# Shaping a minibinder for a Leptospira protein

The target is a putative cyclic-nucleotide binding protein from Leptospira, possibly a single domain of it.

Target sequence: MGLKESLAKLSMINIKRGEVLFKEGVPSNGAMFFLFEGQLDIYKQIDGKHTKLRSILPGEFFGEMAIINNSPRAASIVVVSESAKLGIINRTTFVQMSQESPEFLFLLLKKVIERLYETDGKIRAIKRKQDEDSMISKSLPSLSNDGASASNEESLGQVPLNTFTDDAQSIGE

Starting binder, 82 residues: SELLLFMQYLGLLMPKDAFRNLMRMVEEEVREVAERNGRELDPNDPVQRFFRFVENATDEQFREFQRRAEEMVRRLFERNQQ

In silico complex, binder last:
């Protein structure tokens, strides 16, 4: 089954200008999205300001981290076109699409990589935040047993520094 | 590292050879994007180490990776439900 056919089977929603698909910090419900029509903008609180990071255009996937870890949404998404039409991809659908369409996974990963580099650069320029790459470099040697330790200790004892990290060298951040 | 977590999750969804092919494509894309953004890749960062692991893993090492990745994903979901 091709990617277009898989996308056509998604549950779809329509939302209108000014409506917020989700806000930064709310629970993700384990869903990511595909934009069929319209335009969305991504906003994040940076140094107390509601800052636009970029736009989402038709043909793009977004919200994908909800598939992995069900963590709170990392940014707010607002409809800026008159209306927008979105497909909903929950975890079950994600697994089905991954098995049916290698193109889906590659396109998704390509966009994730591009956004990580672009977003990280913008956030650093805006706030010089730091925790530098050194925090990320300490995360883990590669596998996984070590990823467990990183996930277990996290921010509980940390001073909240304005965010965050220079992820360029680790790329995976 | 969100990319690394995502790649580990994807490793649960397919056989070793298919995953290895996917990671080769991802590695090339990472290199291209880093170059476009004027960034050098650190061969010792976890994402780069992961690409080398996947390329060189035996079937036994890959199954062990999958077992650990599954446990990691389970713990992340349990923690985030609190």
């Amino acid at each position: 089954m091709g990617l277009k056919e898989s996308l056509a089977k998604l549950s779809m929603i329509n939302i209108k200008r000014g409506e917020v698909l989700f806000k930064e910090g709310v629970p993700s419900n384990g869903a990511m999205f595909f934009l069929f029509e319209g335009q969305l903008d991504i906003y994040k609180q940076i140094d107390g300001k509601h800052t636009k990071l970029r736009s989402i255009l038709p043909g793009e996937f977004f919200g994908e981290m909800a598939i992995i870890n069900n963590s709170p949404r990392a940014a707010s998404i607002v409809v800026v076109s008159e209306s927008a039409k979105l497909g909903i991809i929950n975890r079950t659908t994600f697994v089905q699409m991954s098995q049916e369409s290698p193109e889906f996974l590659f396109l998704l990963l390509k966009k994730v990589i591009e956004r990580l580099y672009e977003t990280d650069g913008k956030i650093r320029a805006i706030k010089r935040k730091q925790d530098e790459d050194s925090m990320i470099s300490k995360s883990l040697p590669s596998l996984s047993n070590d990823g467990a330790s990183a996930s277990n200790e996290e921010s509980l004892g940390q001073v909240p520094l304005n965010t965050f990290t220079d992820d360029a060298q680790s790329i995976g951040e | 590292s969100e990319l690394l977590l995502f790649m580990q999750y994807l490793g649960l969804l397919m056989p070793k050879d298919a995953f290895r092919n996917l990671m080769r494509m991802v590695e090339e894309e990472v290199r291209e994007v880093a170059e476009r953004n004027g960034r050098e890749l650190d061969p010792n960062d976890p994402v780069q180490r992961f690409f080398r692991f996947v390329e060189n893993a035996t079937d036994e090492q890959f199954r062990e990776f999958q077992r650990r990745a599954e446990e990691m994903v389970r713990r992340l979901f349990e923690r985030n439900q609190q």

The site is mostly helical. It includes a nonpolar patch around target Ile68 and Phe94, a helix face running from Leu105 to Arg124, and a loop at Asn69 to Ser71. Binder helices 1 and 2 cover the helical parts, while helix 4 meets the loop.

All structures and outcomes here come from comparing computed models, not from measurement. Each mutant is made from, and judged against, the best design so far, called the reference. Mutations always belong to the binder.

## The margins of helices 4 and 1

Binder Arg79 has no steady contact with the target. True or false: the Arg79Phe mutant and the reference are predicted to bind about equally?

Prediction: True, and the reference stays. The binder shifts, but the ring finds no lasting partner either.

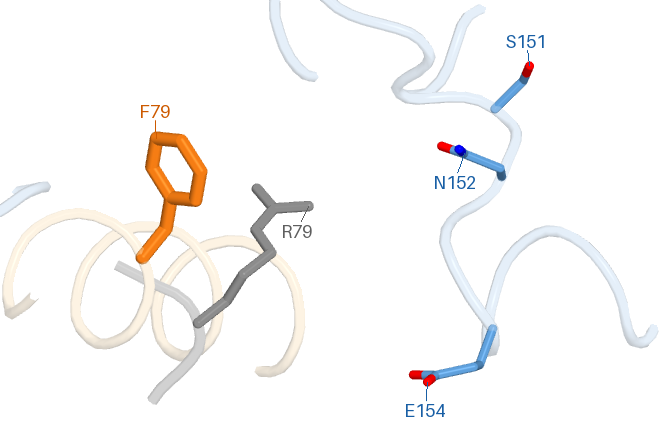
Arg79Phe with target Ser151, Asn152 and Glu154, showing the old side chain in gray, the new in orange and target residues in blue. Only one of the repeated predictions is pictured each time, with dashes for its possible hydrogen bonds; the text follows the consensus of the predictions, so the two can differ.

Binder Gln8, on helix 1, also lacks a regular partner. Is predicted binding lower or higher after Gln8His?

Prediction: Essentially the same, so Gln8 remains. Histidine makes no steady contact. As the pose adjusts, binder Phe6 reaches target Val112 and binder Leu10 leaves target Leu105.

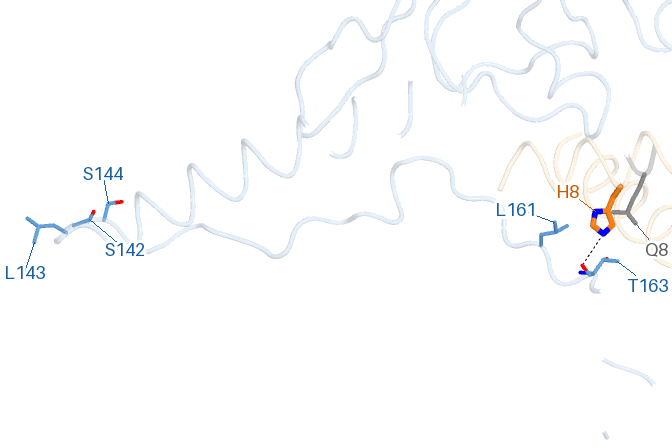
Gln8His with target Ser142, Leu143, Ser144, Leu161 and Thr163.

## Along helix 2

Binder Val33 lies against target Ile113, Glu114 and Tyr117. In the model, does Val33Lys tighten or loosen the complex?

Prediction: Neither, and valine stays. Lysine still touches Glu114 and Tyr117 but gives up Ile113. Target Glu114 loses both its salt bridge to binder Arg36 and its like-charged neighbor, binder Glu29, changes that may offset each other.

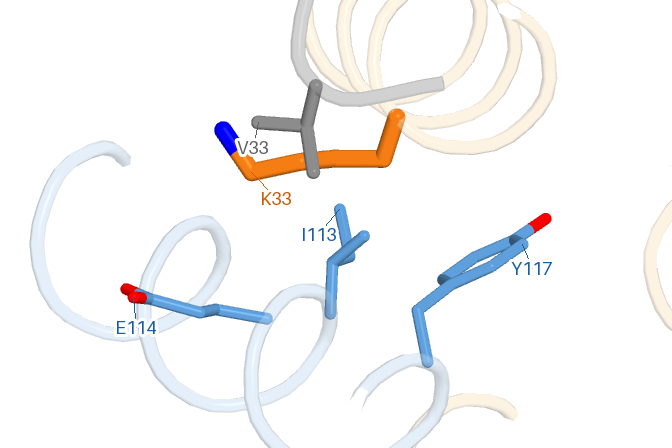
Val33Lys with target Ile113, Glu114 and Tyr117.

Binder Leu22 rests on target Leu109, while binder Arg36 pairs with target Glu114. Is Leu22Gly/Arg36Ser harmful or helpful?

Prediction: Very harmful, apparently, and the pair is dropped. The model cannot place the binder reliably, leaving no contacts to interpret. Glycine removes a nonpolar side chain and tends to destabilize helices, which makes it a plausible cause, but neither mutation is tested alone.

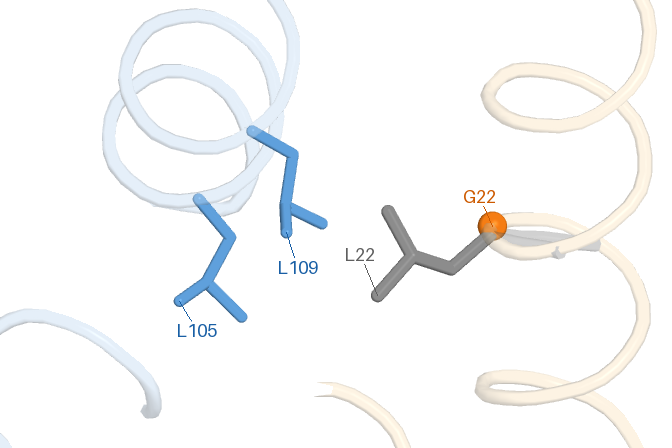
Leu22Gly with target Leu105 and Leu109, the mutant laid onto the earlier design's pose.

## Helix 1 and the flank of helix 4

Binder Glu2 touches target Met65. True or false: Glu2Asp leaves expected binding about equal to that of the reference?

Prediction: True, so Glu2 is retained. The shorter acid still reaches Met65 in a shifted pose, suggesting that length matters little here.

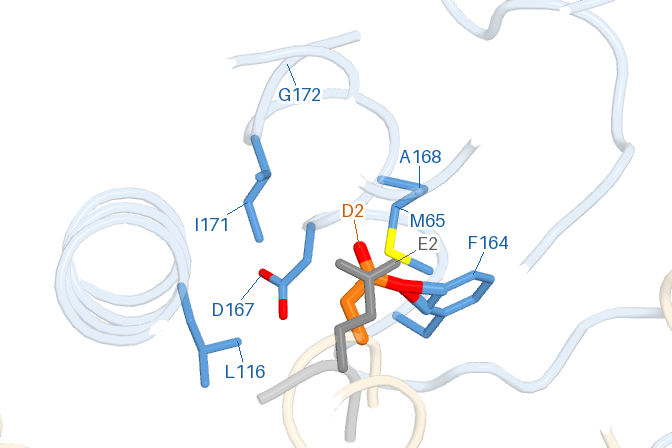
Glu2Asp with target residues including Met65, Leu116 and Phe164.

Binder Leu5 sits against target Ile68. Is modelled binding lower or higher after Leu5Met?

Prediction: Neither, and the reference stands. The binder moves, yet methionine keeps the Ile68 contact. One nonpolar side chain seems to serve as well as the other.

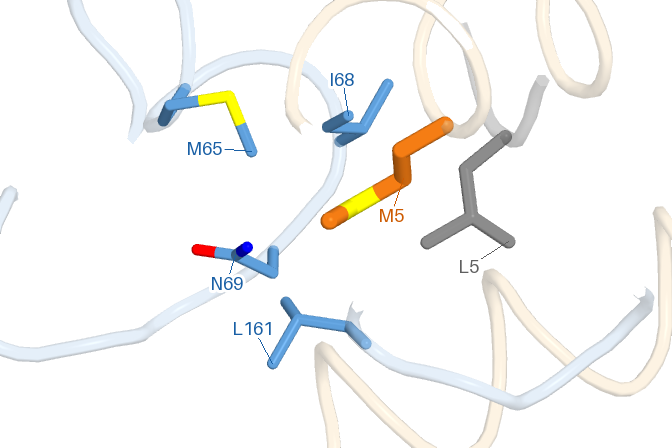
Leu5Met with target Met65, Ile68, Asn69 and Leu161.

Back on helix 4, binder Arg79 has no consistent hold on the target. Does Arg79Tyr tighten or loosen the modelled complex?

Prediction: Neither, so arginine stays. The pose changes, but tyrosine, like phenylalanine, forms no steady contact. This position probably lies outside the working interface.

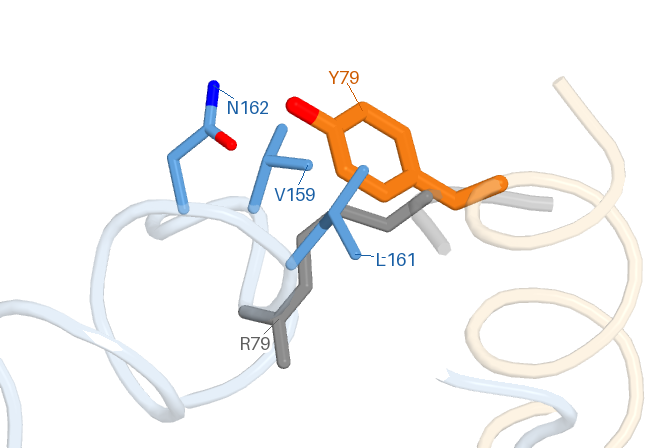
Arg79Tyr with target Val159, Leu161 and Asn162, the old binder laid onto the new pose.

On helix 1, binder Leu10 nestles among target Phe94, Leu105 and Leu109. Is Leu10Ile harmful or helpful?

Prediction: Very helpful, apparently, and this mutant becomes the reference. Isoleucine keeps Leu105 and Leu109, while the binder resettles and its Leu13 takes over the contact with Phe94. Isoleucine branches closer to the backbone than leucine, and that shape may seat the helix better on the nonpolar patch. The contacts alone do not explain so large a gain.

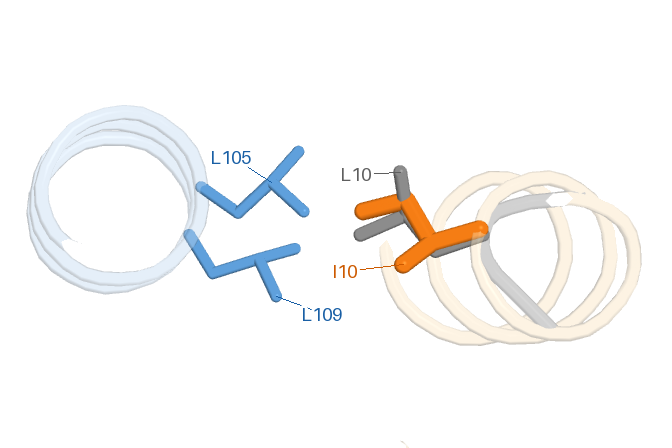
Leu10Ile with target Leu105 and Leu109, the old binder laid onto the new pose.

## Helix 4 and the target loop

Binder Asn80 now touches target Asn70 and Ser71. True or false: the Asn80Arg mutant and the reference are computed to bind about equally?

Prediction: True, and Asn80 remains. Arginine lies against target Asn69 and Asn70 but brings its positive charge near target Arg91, while binder Phe77 loses Asn70. The exchange seems to offer no net benefit.

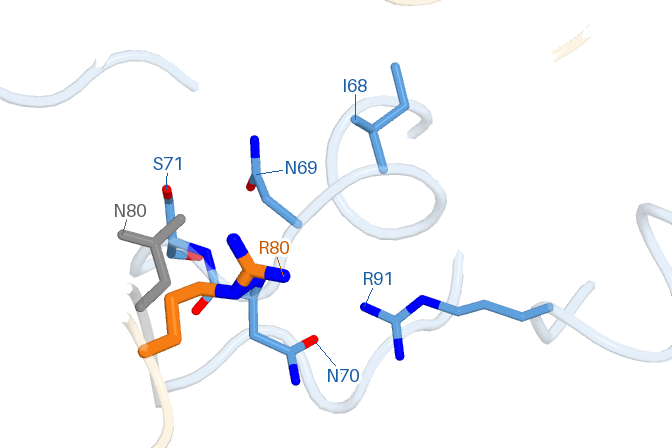
Asn80Arg with target Asn69, Asn70, Ser71 and Arg91, the old binder laid onto the new pose.

Binder Phe77 leans on target Ile68, Asn69, Asn70 and Arg91. Is predicted binding lower or higher after Phe77Arg?

Prediction: Higher, making this the new reference. Arginine hydrogen-bonds to the backbone of target Ile67 and Ile68, still touches Asn69, Asn70 and Arg91, and uses its own backbone to bond to Asn70. Unlike a phenyl ring, it can donate hydrogen bonds to backbone carbonyls, which probably outweighs the nearby like charge of Arg91.

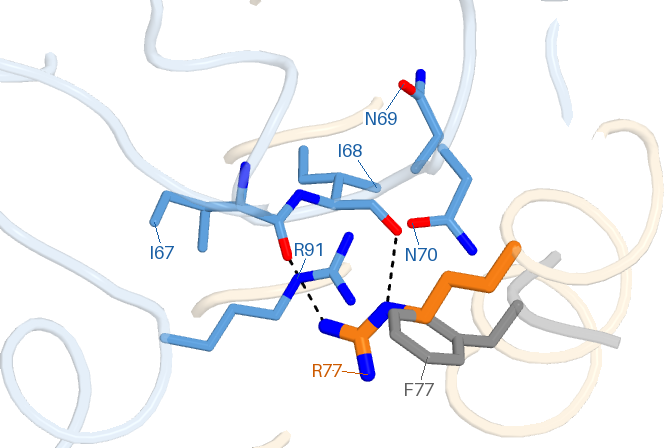
Phe77Arg with target Ile67, Ile68, Asn69, Asn70 and Arg91.

## The middle of helix 1

Binder Phe6 contacts target Glu64, Met65, Ile68, Phe94 and Leu108, and binder Tyr9 covers target Ile67, Ile68 and Phe94. In the model, does Phe6Tyr/Tyr9Gln tighten or loosen the complex?

Prediction: It loosens the complex greatly and is set aside. Tyr6 hydrogen-bonds to Glu64 and trades Phe94 and Leu108 for target Leu109 and Val112. Gln9 retains only Ile68, and in the shifted pose binder Arg77 loses its bond to that residue's backbone. Added polarity and reduced cover over Phe94 may be responsible, though the two mutations cannot be separated.

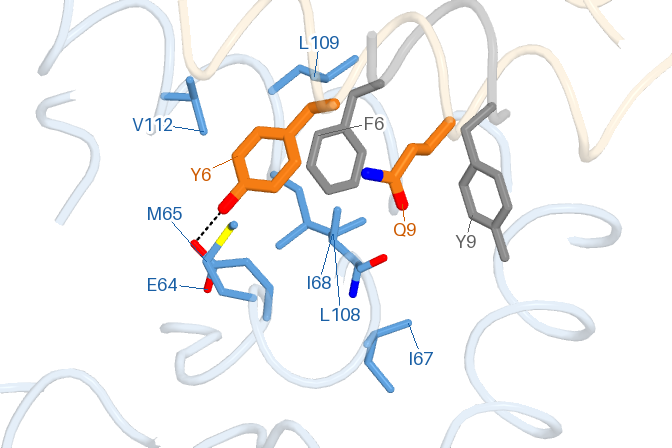
Phe6Tyr/Tyr9Gln with target Glu64, Met65, Ile67, Ile68, Leu108, Leu109 and Val112.

Binder Phe6 thus keeps its place by target Ile68, Phe94 and Leu108, while binder Arg75, on helix 4, has no steady partner. Is Phe6Leu/Arg75Ile harmful or helpful?

Prediction: Helpful, apparently, and both mutations enter the reference. Leu6 meets only nonpolar target residues, Ile68, Leu108 and Leu109, and the altered pose brings binder Leu22 against Leu109. Ile75 makes no lasting contact. A better fit for the smaller leucine is plausible, but an indirect effect of Ile75 cannot be excluded.

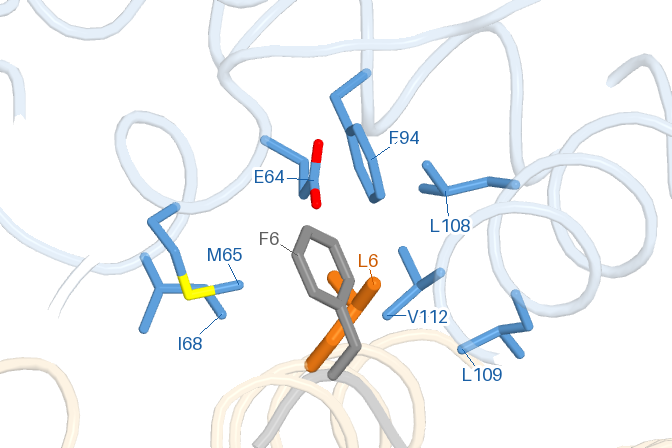
Phe6Leu with target residues including Ile68, Phe94, Leu108 and Leu109.

Binder Leu6 now sits among target Ile68, Leu108 and Leu109. True or false: Leu6Lys leaves predicted binding about the same?

Prediction: False; the mutant is expected to bind worse, so leucine stays. Lysine forms a salt bridge with target Glu64 and touches Ile68 and Val112, but abandons both leucines and approaches the positive charge of target Arg115. The salt bridge evidently fails to compensate, perhaps because nonpolar packing matters more here.

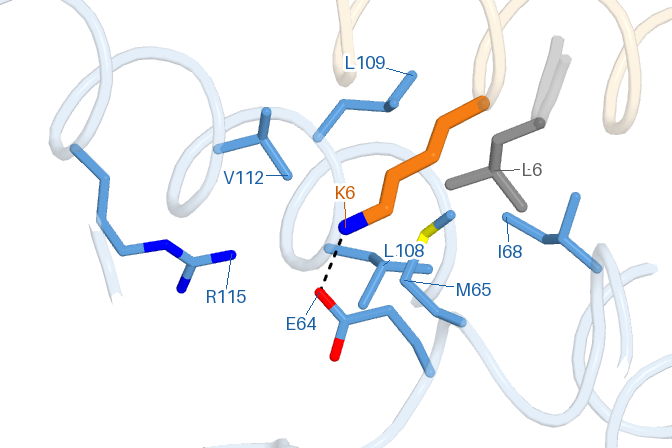
Leu6Lys with target Glu64, Ile68, Leu108, Leu109, Val112 and Arg115.

## Around target Tyr117 and Ile68

Binder Ala34, on helix 2, touches target Tyr117. Is computed binding lower or higher after Ala34Ile?

Prediction: Essentially the same, and alanine is kept. Isoleucine also meets Tyr117, but binder Arg39 loses contact with that ring, so the extra bulk may merely replace one contact with another.

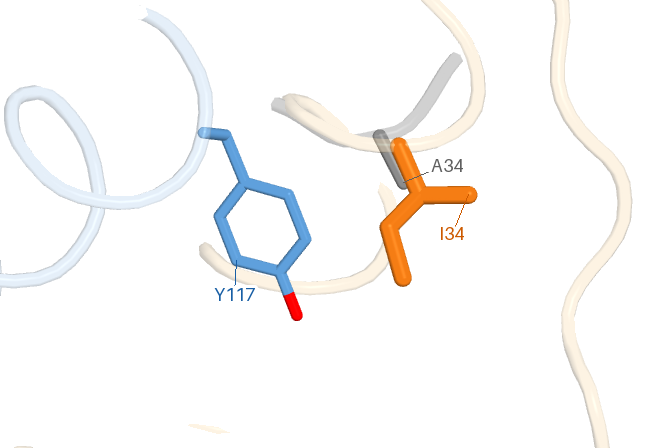
Ala34Ile with target Tyr117, the old binder laid onto the new pose.

Binder Leu3, on helix 1, lies against target Val112, Ile113 and Leu116, while binder Val73, on helix 4, just grazes target Ile68. Does Leu3Met/Val73Asn tighten or loosen the modelled complex?

Prediction: It loosens the complex, and the reference holds. Met3 keeps the same partners. Asn73 hydrogen-bonds to the backbone of Ile68, while binder Arg77 loses its bonds to target Ile67 and Ile68, and binder Leu22 leaves target Leu109. Asn73 may compete with Arg77, at a cost that new contacts elsewhere do not repay, but Met3 could also contribute.

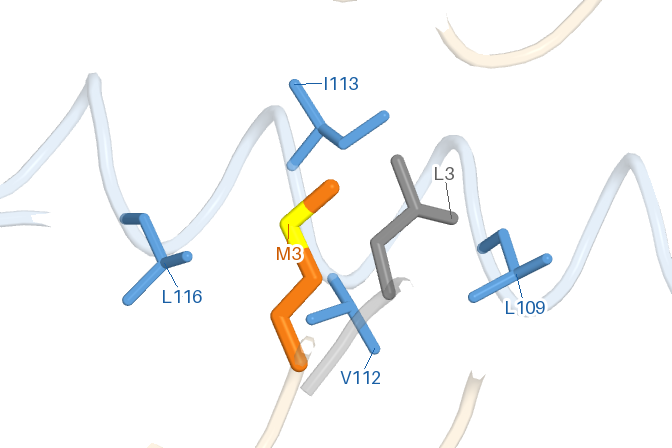
Leu3Met with target Leu109, Val112, Ile113 and Leu116.

Arg39, in a binder loop, touches target Tyr117, forms a salt bridge with Asp120 and lies against the like-charged Arg124. Is Arg39Lys harmful or helpful?

Prediction: Neither, apparently, so arginine remains. Lysine keeps Tyr117 and stays near Arg124 but loses Asp120. The pose shifts, bringing binder Gln8 and Met72 onto target Phe164. The salt bridge may be worth little, or those contacts may make up for it.

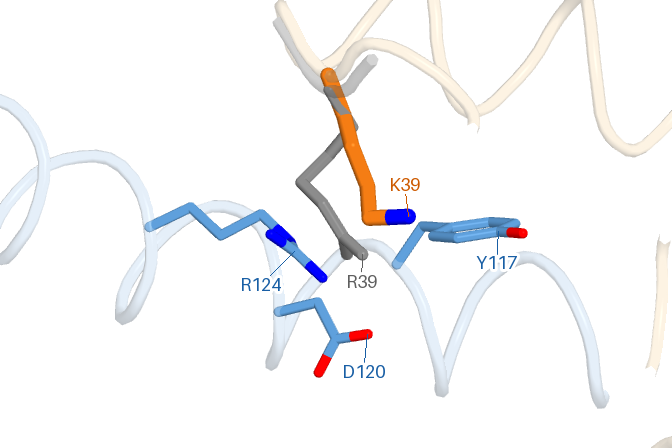
Arg39Lys with target Tyr117, Asp120 and Arg124, the old binder laid onto the new pose.

## What the target wants from a binder

The best design overall carries Phe6Leu/Leu10Ile/Arg75Ile/Phe77Arg. It is predicted to bind far better than the start, with a confidently modelled interface.

Final sequence: SELLLLMQYIGLLMPKDAFRNLMRMVEEEVREVAERNGRELDPNDPVQRFFRFVENATDEQFREFQRRAEEMVRILRERNQQ

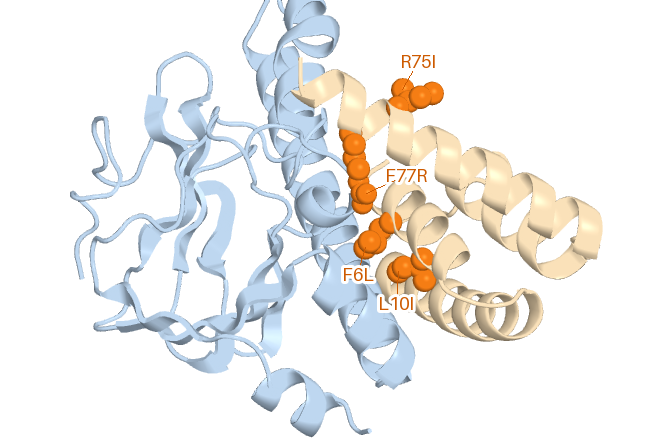
The whole final complex, with the target pale blue, the binder pale orange and side chains that differ from the start as orange spheres.

The predictions favor a largely nonpolar face on binder helix 1. Ile10, the clearest single gain, and Leu6 cover target Ile68, Leu105, Leu108 and Leu109 between them, flanked by binder Leu3, Tyr9 and Leu13. On helix 2, binder Leu22, Met25, Val26, Val30 and Val33 extend this packing toward target Tyr117. Beside the target loop, the models prefer arginine to phenylalanine at binder position 77, where it bonds to the target backbone.

The substitutions tried at binder positions 2, 5, 8, 33, 34, 39, 79 and 80 make little predicted difference. The models argue against lysine at position 6, even with a salt bridge available. Less certainly, since these come from paired mutations, they discourage glycine at 22, more polar side chains at 6 and 9, and a hydrogen-bonding rival to Arg77 at 73.